# Mutating a minibinder against adenosylmethionine decarboxylase

The target is adenosylmethionine decarboxylase from Hyphomicrobiales, possibly a single domain of it.

Target sequence: MNNARFLTDSRRIIKALRQASKDAHANLLAVHHHIFTPDGGVTAFALLAESHISIHTWPESSYAALDIFMCGACDPLACLPALTSALLPSRLVITRVMRGIASCEALALASD

Starting binder: SKEEIEKEIEKMVEEIIEQQEKGLGEPLPPKIKKRVKEDLRFYLRLAYALGGDIQILNIIIVN

Predicted starting complex, target first:
Amino acid sequence: MNNARFLTDSRRIIKALRQASKDAHANLLAVHHHIFTPDGGVTAFALLAESHISIHTWPESSYAALDIFMCGACDPLACLPALTSALLPSRLVITRVMRGIASCEALALASD
Amino acid sequence: SKEEIEKEIEKMVEEIIEQQEKGLGEPLPPKIKKRVKEDLRFYLRLAYALGGDIQILNIIIVN
Repeated sequence: MNNARFLTDSRRIIKALRQASKDAHANLLAVHHHIFTPDGGVTAFALLAESHISIHTWPESSYAALDIFMCGACDPLACLPALTSALLPSRLVITRVMRGIASCEALALASD
Repeated sequence: SKEEIEKEIEKMVEEIIEQQEKGLGEPLPPKIKKRVKEDLRFYLRLAYALGGDIQILNIIIVN
């Protein structure tokens, strides 16, 4: 409940995307965002040299969805500390999908 | 083939959603579920098109 205000905080979200890119040792090229009326939901997109990070927030439902798409040797898990520090989730579910594997893998819910 | 890839993508998307809802202990709101599925399809199609070692980390957050 107290953390829902971060879902409308586009500056905090963008700062987190920049830090997450740095933590993953990716070359950040651009960050774009849009703020939706009337609820203030944010869509943000970080373009990296061979990767990207997207986030969508629904403050009216207290949800956010992130996708981290990475090629090669970059580890998308390295992005988590910056993103979780920015959003302070009460609950989260992480699903890891690897190209070249016939089935998807999901990670259990981490405690906040 | 392209048809086999699309079938595999849809299977993966449904499995991912099922696991997300299990992990959350509740269904995703319909509007959010629709957006998450559309994005997963897009990113999975992109992963197949590019080839190589691609990782996608999908994260659902509840505040």

The 63-residue binder has two helices and a strand. Its strand, residues 55–62, lies between two target strands and pairs with both backbones. Its second helix crosses the target's sheet near H56, D67 and F69, while its first helix meets target V93 and T95.

All structures and outcomes here are computed from models of the interface, not measured. Each candidate is built from, and compared with, the best design so far, called the reference.

## E15→Q/I54→P

E15→Q/I54→P is predicted to improve affinity over the starting design. Position 15, in the first helix, makes no steady contact either way. In the loop before the strand, proline keeps isoleucine's packing on target F69 but loses target C71 and R99, including a backbone hydrogen bond. The first helix meanwhile gains contacts with target V93, G100 and I101. Proline may stiffen the loop helpfully, but neither mutation is tested alone. This becomes the reference.

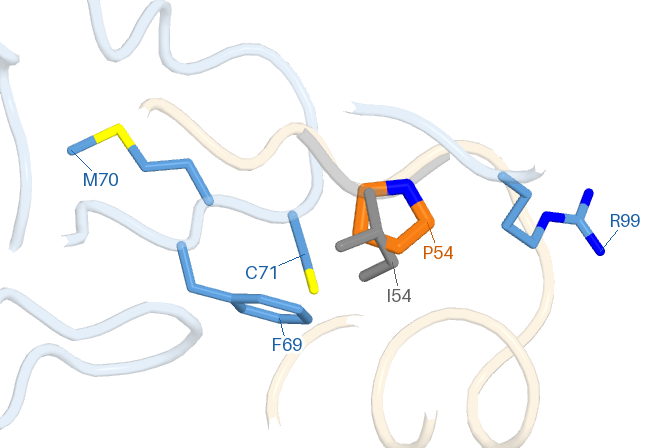
I54→P near target F69, C71 and R99, with the old side chain gray, the new one orange and target residues blue. Here and below, any dashes link polar atoms that lie close in one sampled model; the text counts only contacts that most of the models share.

## I56→R

Due to I56→R, the modelled interaction is severely undermined. This strand isoleucine packs on target F69 and V97. Arginine keeps the backbone pairing and forms a salt bridge with target D67, but stops packing on V97. The bridge probably cannot repay placing a charge in a hydrophobic site, and I56 stays.

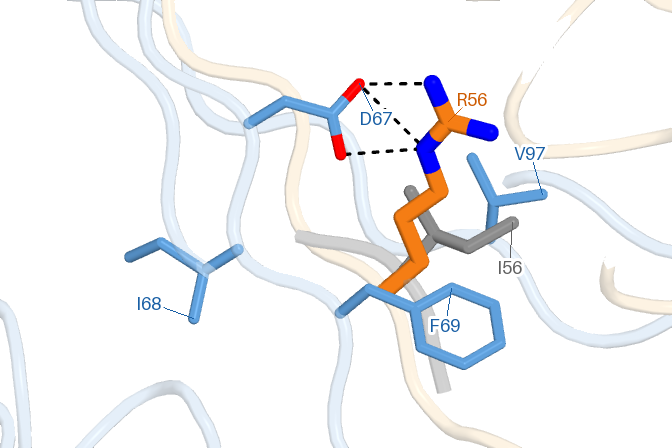
I56→R with target D67, F69 and V97.

## P29→V/L44→Y/Y48→A

Under P29→V/L44→Y/Y48→A, predicted affinity moves sharply downward. Valine loses the loop proline's packing on target Y63. In the second helix, Y44 touches target V97 as leucine does, while A48 gives up tyrosine's packing on target R99 and hydrogen bond to the G100 backbone. Either loss could matter, and all three mutations are dropped.

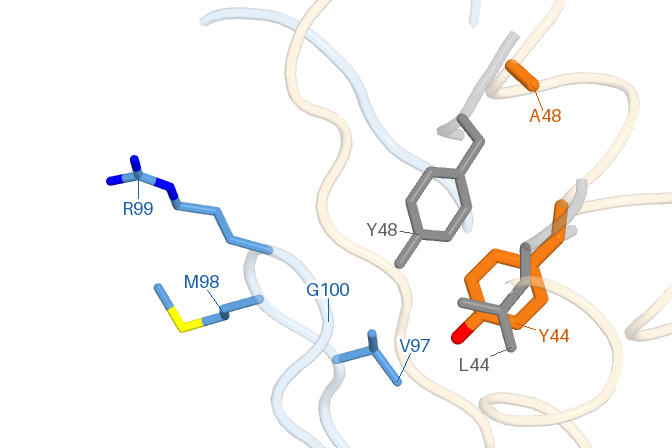
L44→Y and Y48→A with target V97, R99 and G100.

## K31→R

If K31→R is made, the binder is expected to bind about equally well. This second-helix lysine only grazes target W58 and E60, whereas arginine forms a salt bridge with E60. Water may compete for these charges, leaving little net gain. The reference stands.

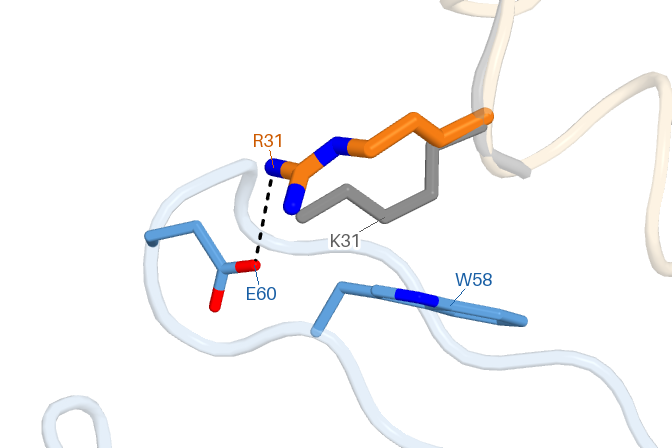
K31→R with target W58 and E60.

## Y43→N

After Y43→N, predicted affinity is much higher. The second-helix tyrosine hydrogen-bonds to target S54 and packs on D67 and F69. Asparagine keeps the F69 contact and bonds to target H52 instead. A compact polar group plausibly suits this partly polar patch better than a bulky ring that presses on an aspartate. This becomes the reference.

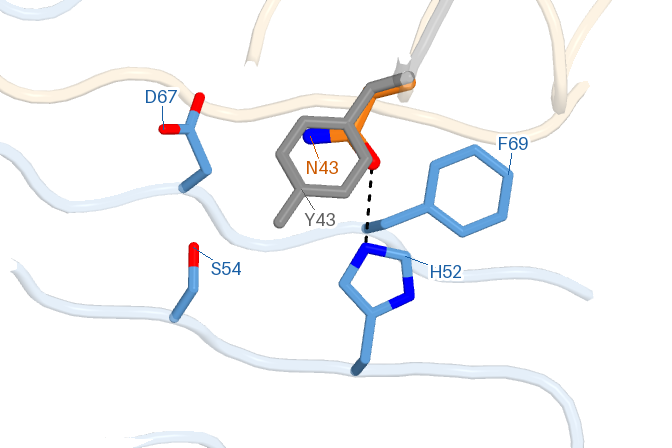
Y43→N with target H52, S54, D67 and F69.

## D39→E/I59→V/V62→I

D39→E/I59→V/V62→I brings no real departure from the reference in predicted affinity. In the second helix, E39 keeps the hydrogen bond to target H56 and adds one to S54, but remains near the like charge of D67. On the strand, V59 loses target L80, and I62 repeats valine's contacts with target Y63 and R91. Small effects may cancel, and none of these mutations is kept.

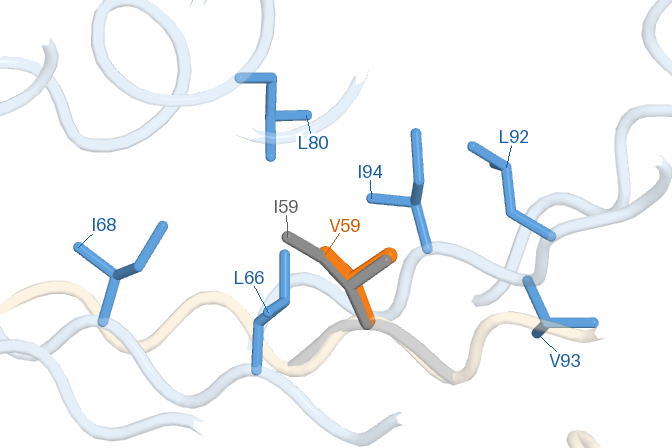
I59→V with target L66, L80 and I94.

## I59→M

With I59→M, the modelled interaction is essentially undisturbed. Methionine keeps this strand position's packing on target L66 and L80 and trades I94 for L92. The pocket seems to accept more than one hydrophobic shape. I59 stays.

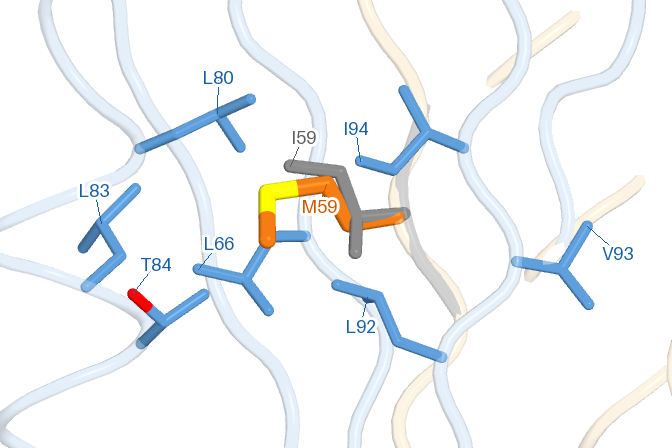
I59→M with target L66, L80, L92 and I94.

## P27→Y

Under P27→Y, predicted affinity hardly moves. Both residues merely brush target Y63 from the loop between the helices, so the larger ring apparently finds nothing to pack against. The reference is unchanged.

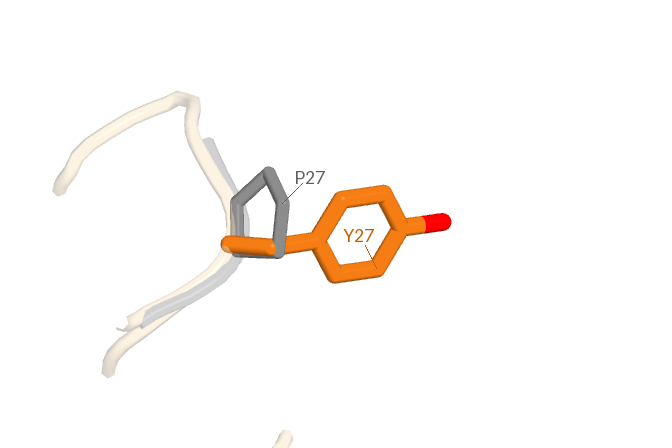
P27→Y, with no target residue close enough to be drawn.

## L40→E/L57→I/N63→D

If L40→E/L57→I/N63→D is made, the binder is expected to bind far worse. In the second helix, E40 replaces a marginal contact with a negative charge beside target D67. On the strand, I57 keeps target P76 and R96 but loses leucine's packing on I68, L77, L80 and I94. Terminal D63 loses the hydrogen bond to the target's L87 backbone. Repulsion and poorer pocket filling are both plausible causes, and the candidate is discarded.

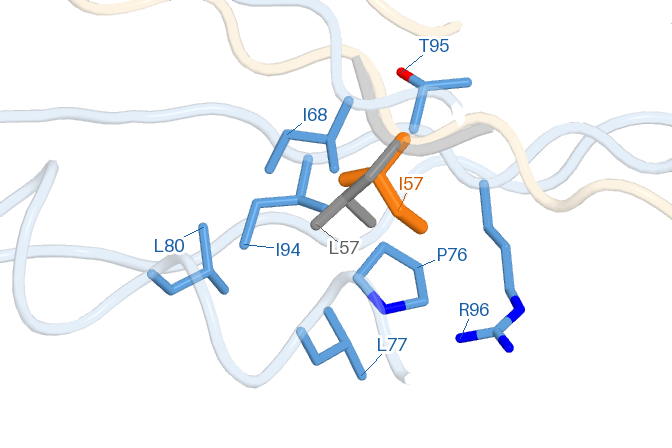
L57→I with target I68, P76, L77, L80, I94 and R96.

## N43→V/I59→V

After N43→V/I59→V, predicted affinity is lower. V43 packs on target D67 and F69 but cannot hydrogen-bond to H52, and V59 trades target L80 for L92. Since V59 also appears in an earlier neutral candidate, suspicion falls on position 43, though this pair cannot prove it. Neither mutation is kept.

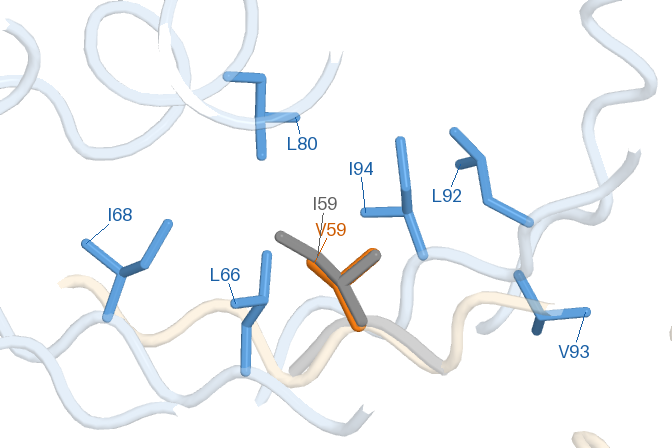
I59→V with target L66, L80, L92 and I94.

## G52→W/N58→K

G52→W/N58→K gives a predicted decline from the reference. In the loop, W52 adds packing on target C71 and keeps the backbone bond to R99. On the strand, K58 turns a hydrogen bond with target D67 into a salt bridge. These contacts do not explain the decline, although binder L57 loses target L80 and the loop may need glycine's flexibility. The reference stands.

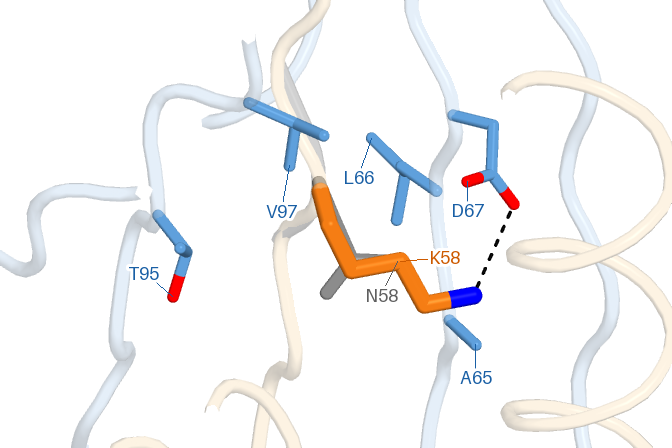
N58→K with target D67, T95 and V97.

## A47→D/G52→Q/N63→Y

Due to A47→D/G52→Q/N63→Y, the modelled interaction is greatly weakened. In the second helix, D47 adds a salt bridge to target R99, and terminal Y63 spreads over target A4, L88 and P89. However, Q52 loses the loop's backbone bond to R99, and binder Y48 loses its bond to target G100. Disturbance around R99 may outweigh the additions, so all three are set aside without a clear culprit.

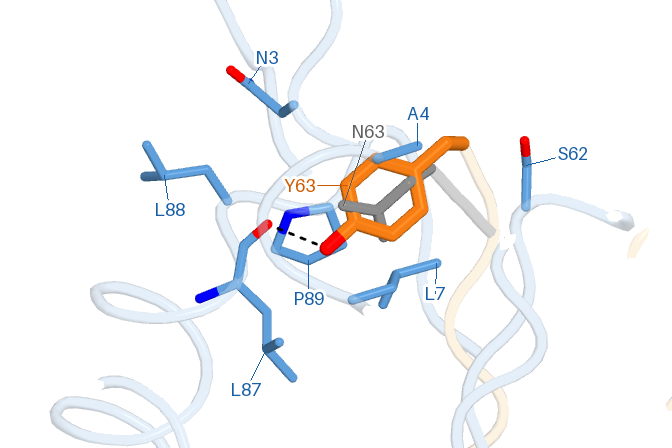
N63→Y with target N3, A4, L7, L87, L88 and P89.

## L40→A/I61→R

Under L40→A/I61→R, predicted affinity moves downward. A40 removes a faint helix contact with target D67. On the strand, R61 keeps isoleucine's packing on target A64, L87 and P89 and adds a hydrogen bond to the L87 backbone. A charge in this hydrophobic site may be costly, or alanine may support the binder's fold less well. The pair is dropped.

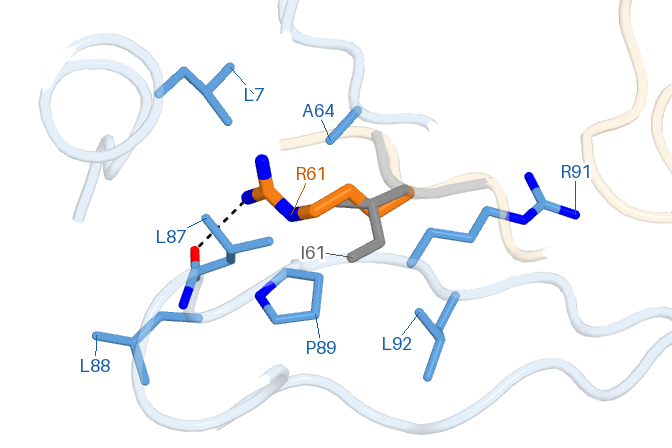
I61→R with target A64, L87 and P89.

## D39→I/N58→I/N63→Q

If D39→I/N58→I/N63→Q is made, the binder is expected to bind worse. I39 removes the like charge near target D67 but also the hydrogen bond to H56. I58 loses the strand's side-chain bond to D67, and terminal Q63 loses target N3. Hydrophobic groups may leave H56 and D67 poorly satisfied, though the effects cannot be separated. The reference stands.

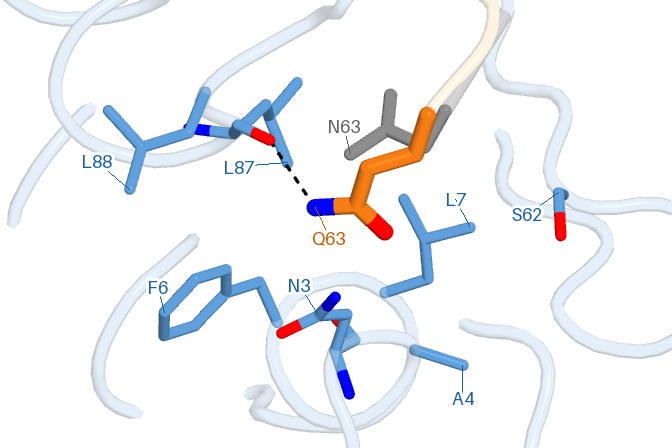
N63→Q with target N3, L7, S62 and L87.

## I61→L

After I61→L, predicted affinity is about the same. Leucine keeps the strand's contacts with target A64, L87 and P89 and reaches L66 and L92, while neighbouring binder I60 loses target A65. Either hydrophobic shape seems adequate, and I61 stays.

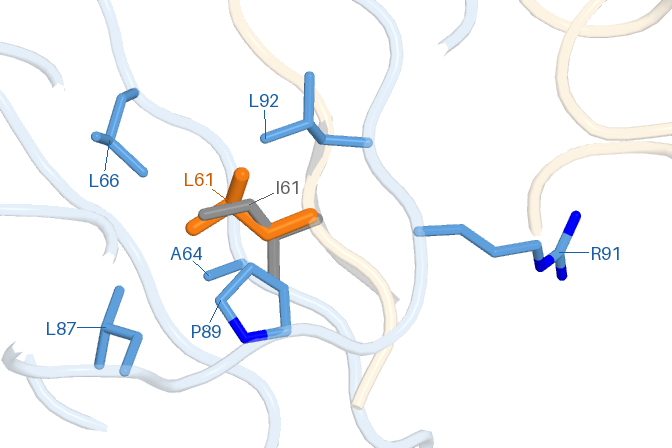
I61→L with target A64, L66, L87, P89 and L92.

## L46→I

L46→I leaves predicted affinity level with the reference. Both side chains pack on target F69 from the second helix, so the ring appears indifferent to where they branch. L46 is retained.

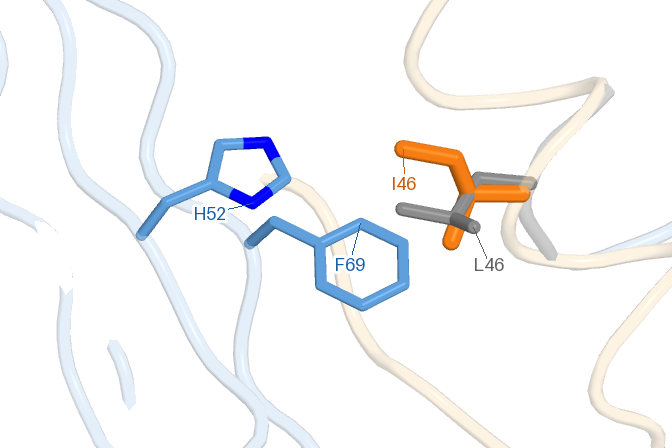
L46→I with target H52 and F69.

## E8→R

With E8→R, the modelled interaction is largely undisturbed. The first-helix glutamate only skims target G100, and arginine has no steady contact. Charge probably matters little this far toward the rim, and E8 stays.

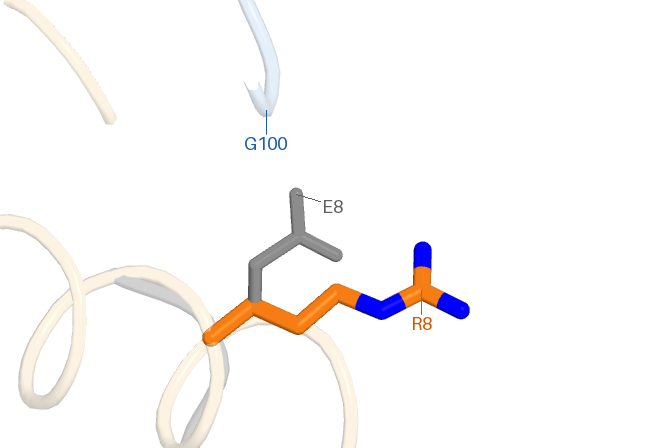
E8→R near target G100.

## Q15→K/I16→V/Q20→N

Under Q15→K/I16→V/Q20→N, predicted affinity moves upward. All three lie in the first helix. K15 packs on target C104, where glutamine has no steady partner. V16 keeps target T95 but loses V97 and A102, and N20 loosens its hold on target V93. Binder M12 also gains C104, and E8 bonds to the target's I101 backbone. Shorter side chains may let the helix settle against this loop, but the credit belongs to the set, which becomes the reference.

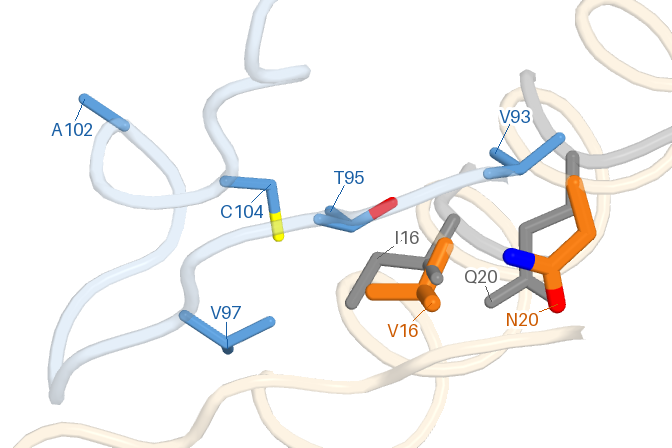
I16→V and Q20→N with target V93, T95, V97, A102 and C104.

## N43→S/N63→T

If N43→S/N63→T is made, the binder is expected to bind about equally well. S43 loses packing on target F69 but keeps the H52 hydrogen bond and adds one to D67, consistent with a preference for small polar residues. Terminal T63 loses its bonds to the target's N3 and L87 backbones but packs on N3 and L7. Neither mutation is carried forward.

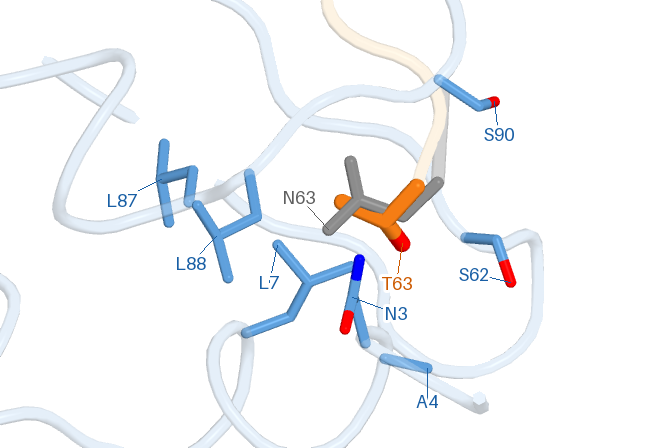
N63→T with target N3, L7, S62 and L87.

## The final design

The best design carries E15→K/I16→V/Q20→N/Y43→N/I54→P. It is predicted to bind far better than the start, with a confidently modelled interface.

Final binder: SKEEIEKEIEKMVEKVIEQNEKGLGEPLPPKIKKRVKEDLRFNLRLAYALGGDPQILNIIIVN

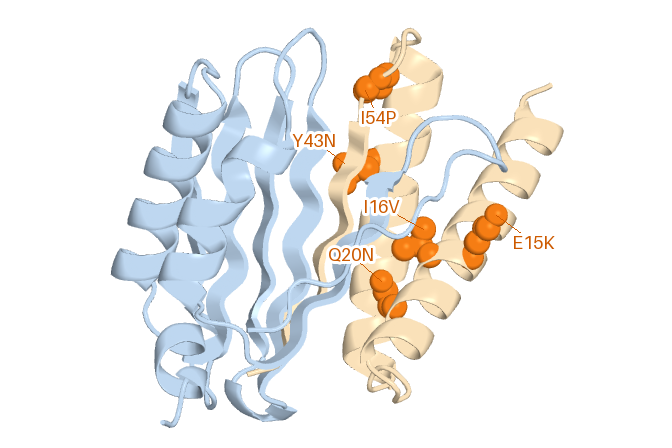
The final complex, with the target pale blue, the binder pale orange and side chains that differ from the start as orange spheres.

## What this target wants

The predictions favor a binder strand paired with the target's backbone on both sides, with hydrophobic side chains at binder positions 56, 57, 59 and 61. I56 covers target F69 and V97, and L57 reaches target I68, P76 and L77. Position 59 accepts isoleucine or methionine, and 61 isoleucine or leucine.

Across the target's polar patch of H52, H56 and D67, the models favor hydrogen-bonding side chains. The clearest case is a small polar residue at binder position 43, with more tentative support at 39 and 58. Near the target's R99–C104 loop, they favor P54 and the revised first helix, each as part of its set, and suggest preserving binder Y48 and G52.

They argue against arginine at binder position 56 and tyrosine at 43. Evidence from combined mutations also cautions against arginine at 61, isoleucine at 57 and another acid beside target D67. An added salt bridge is not enough here, since none of those introduced at a mutated position comes with better predicted binding.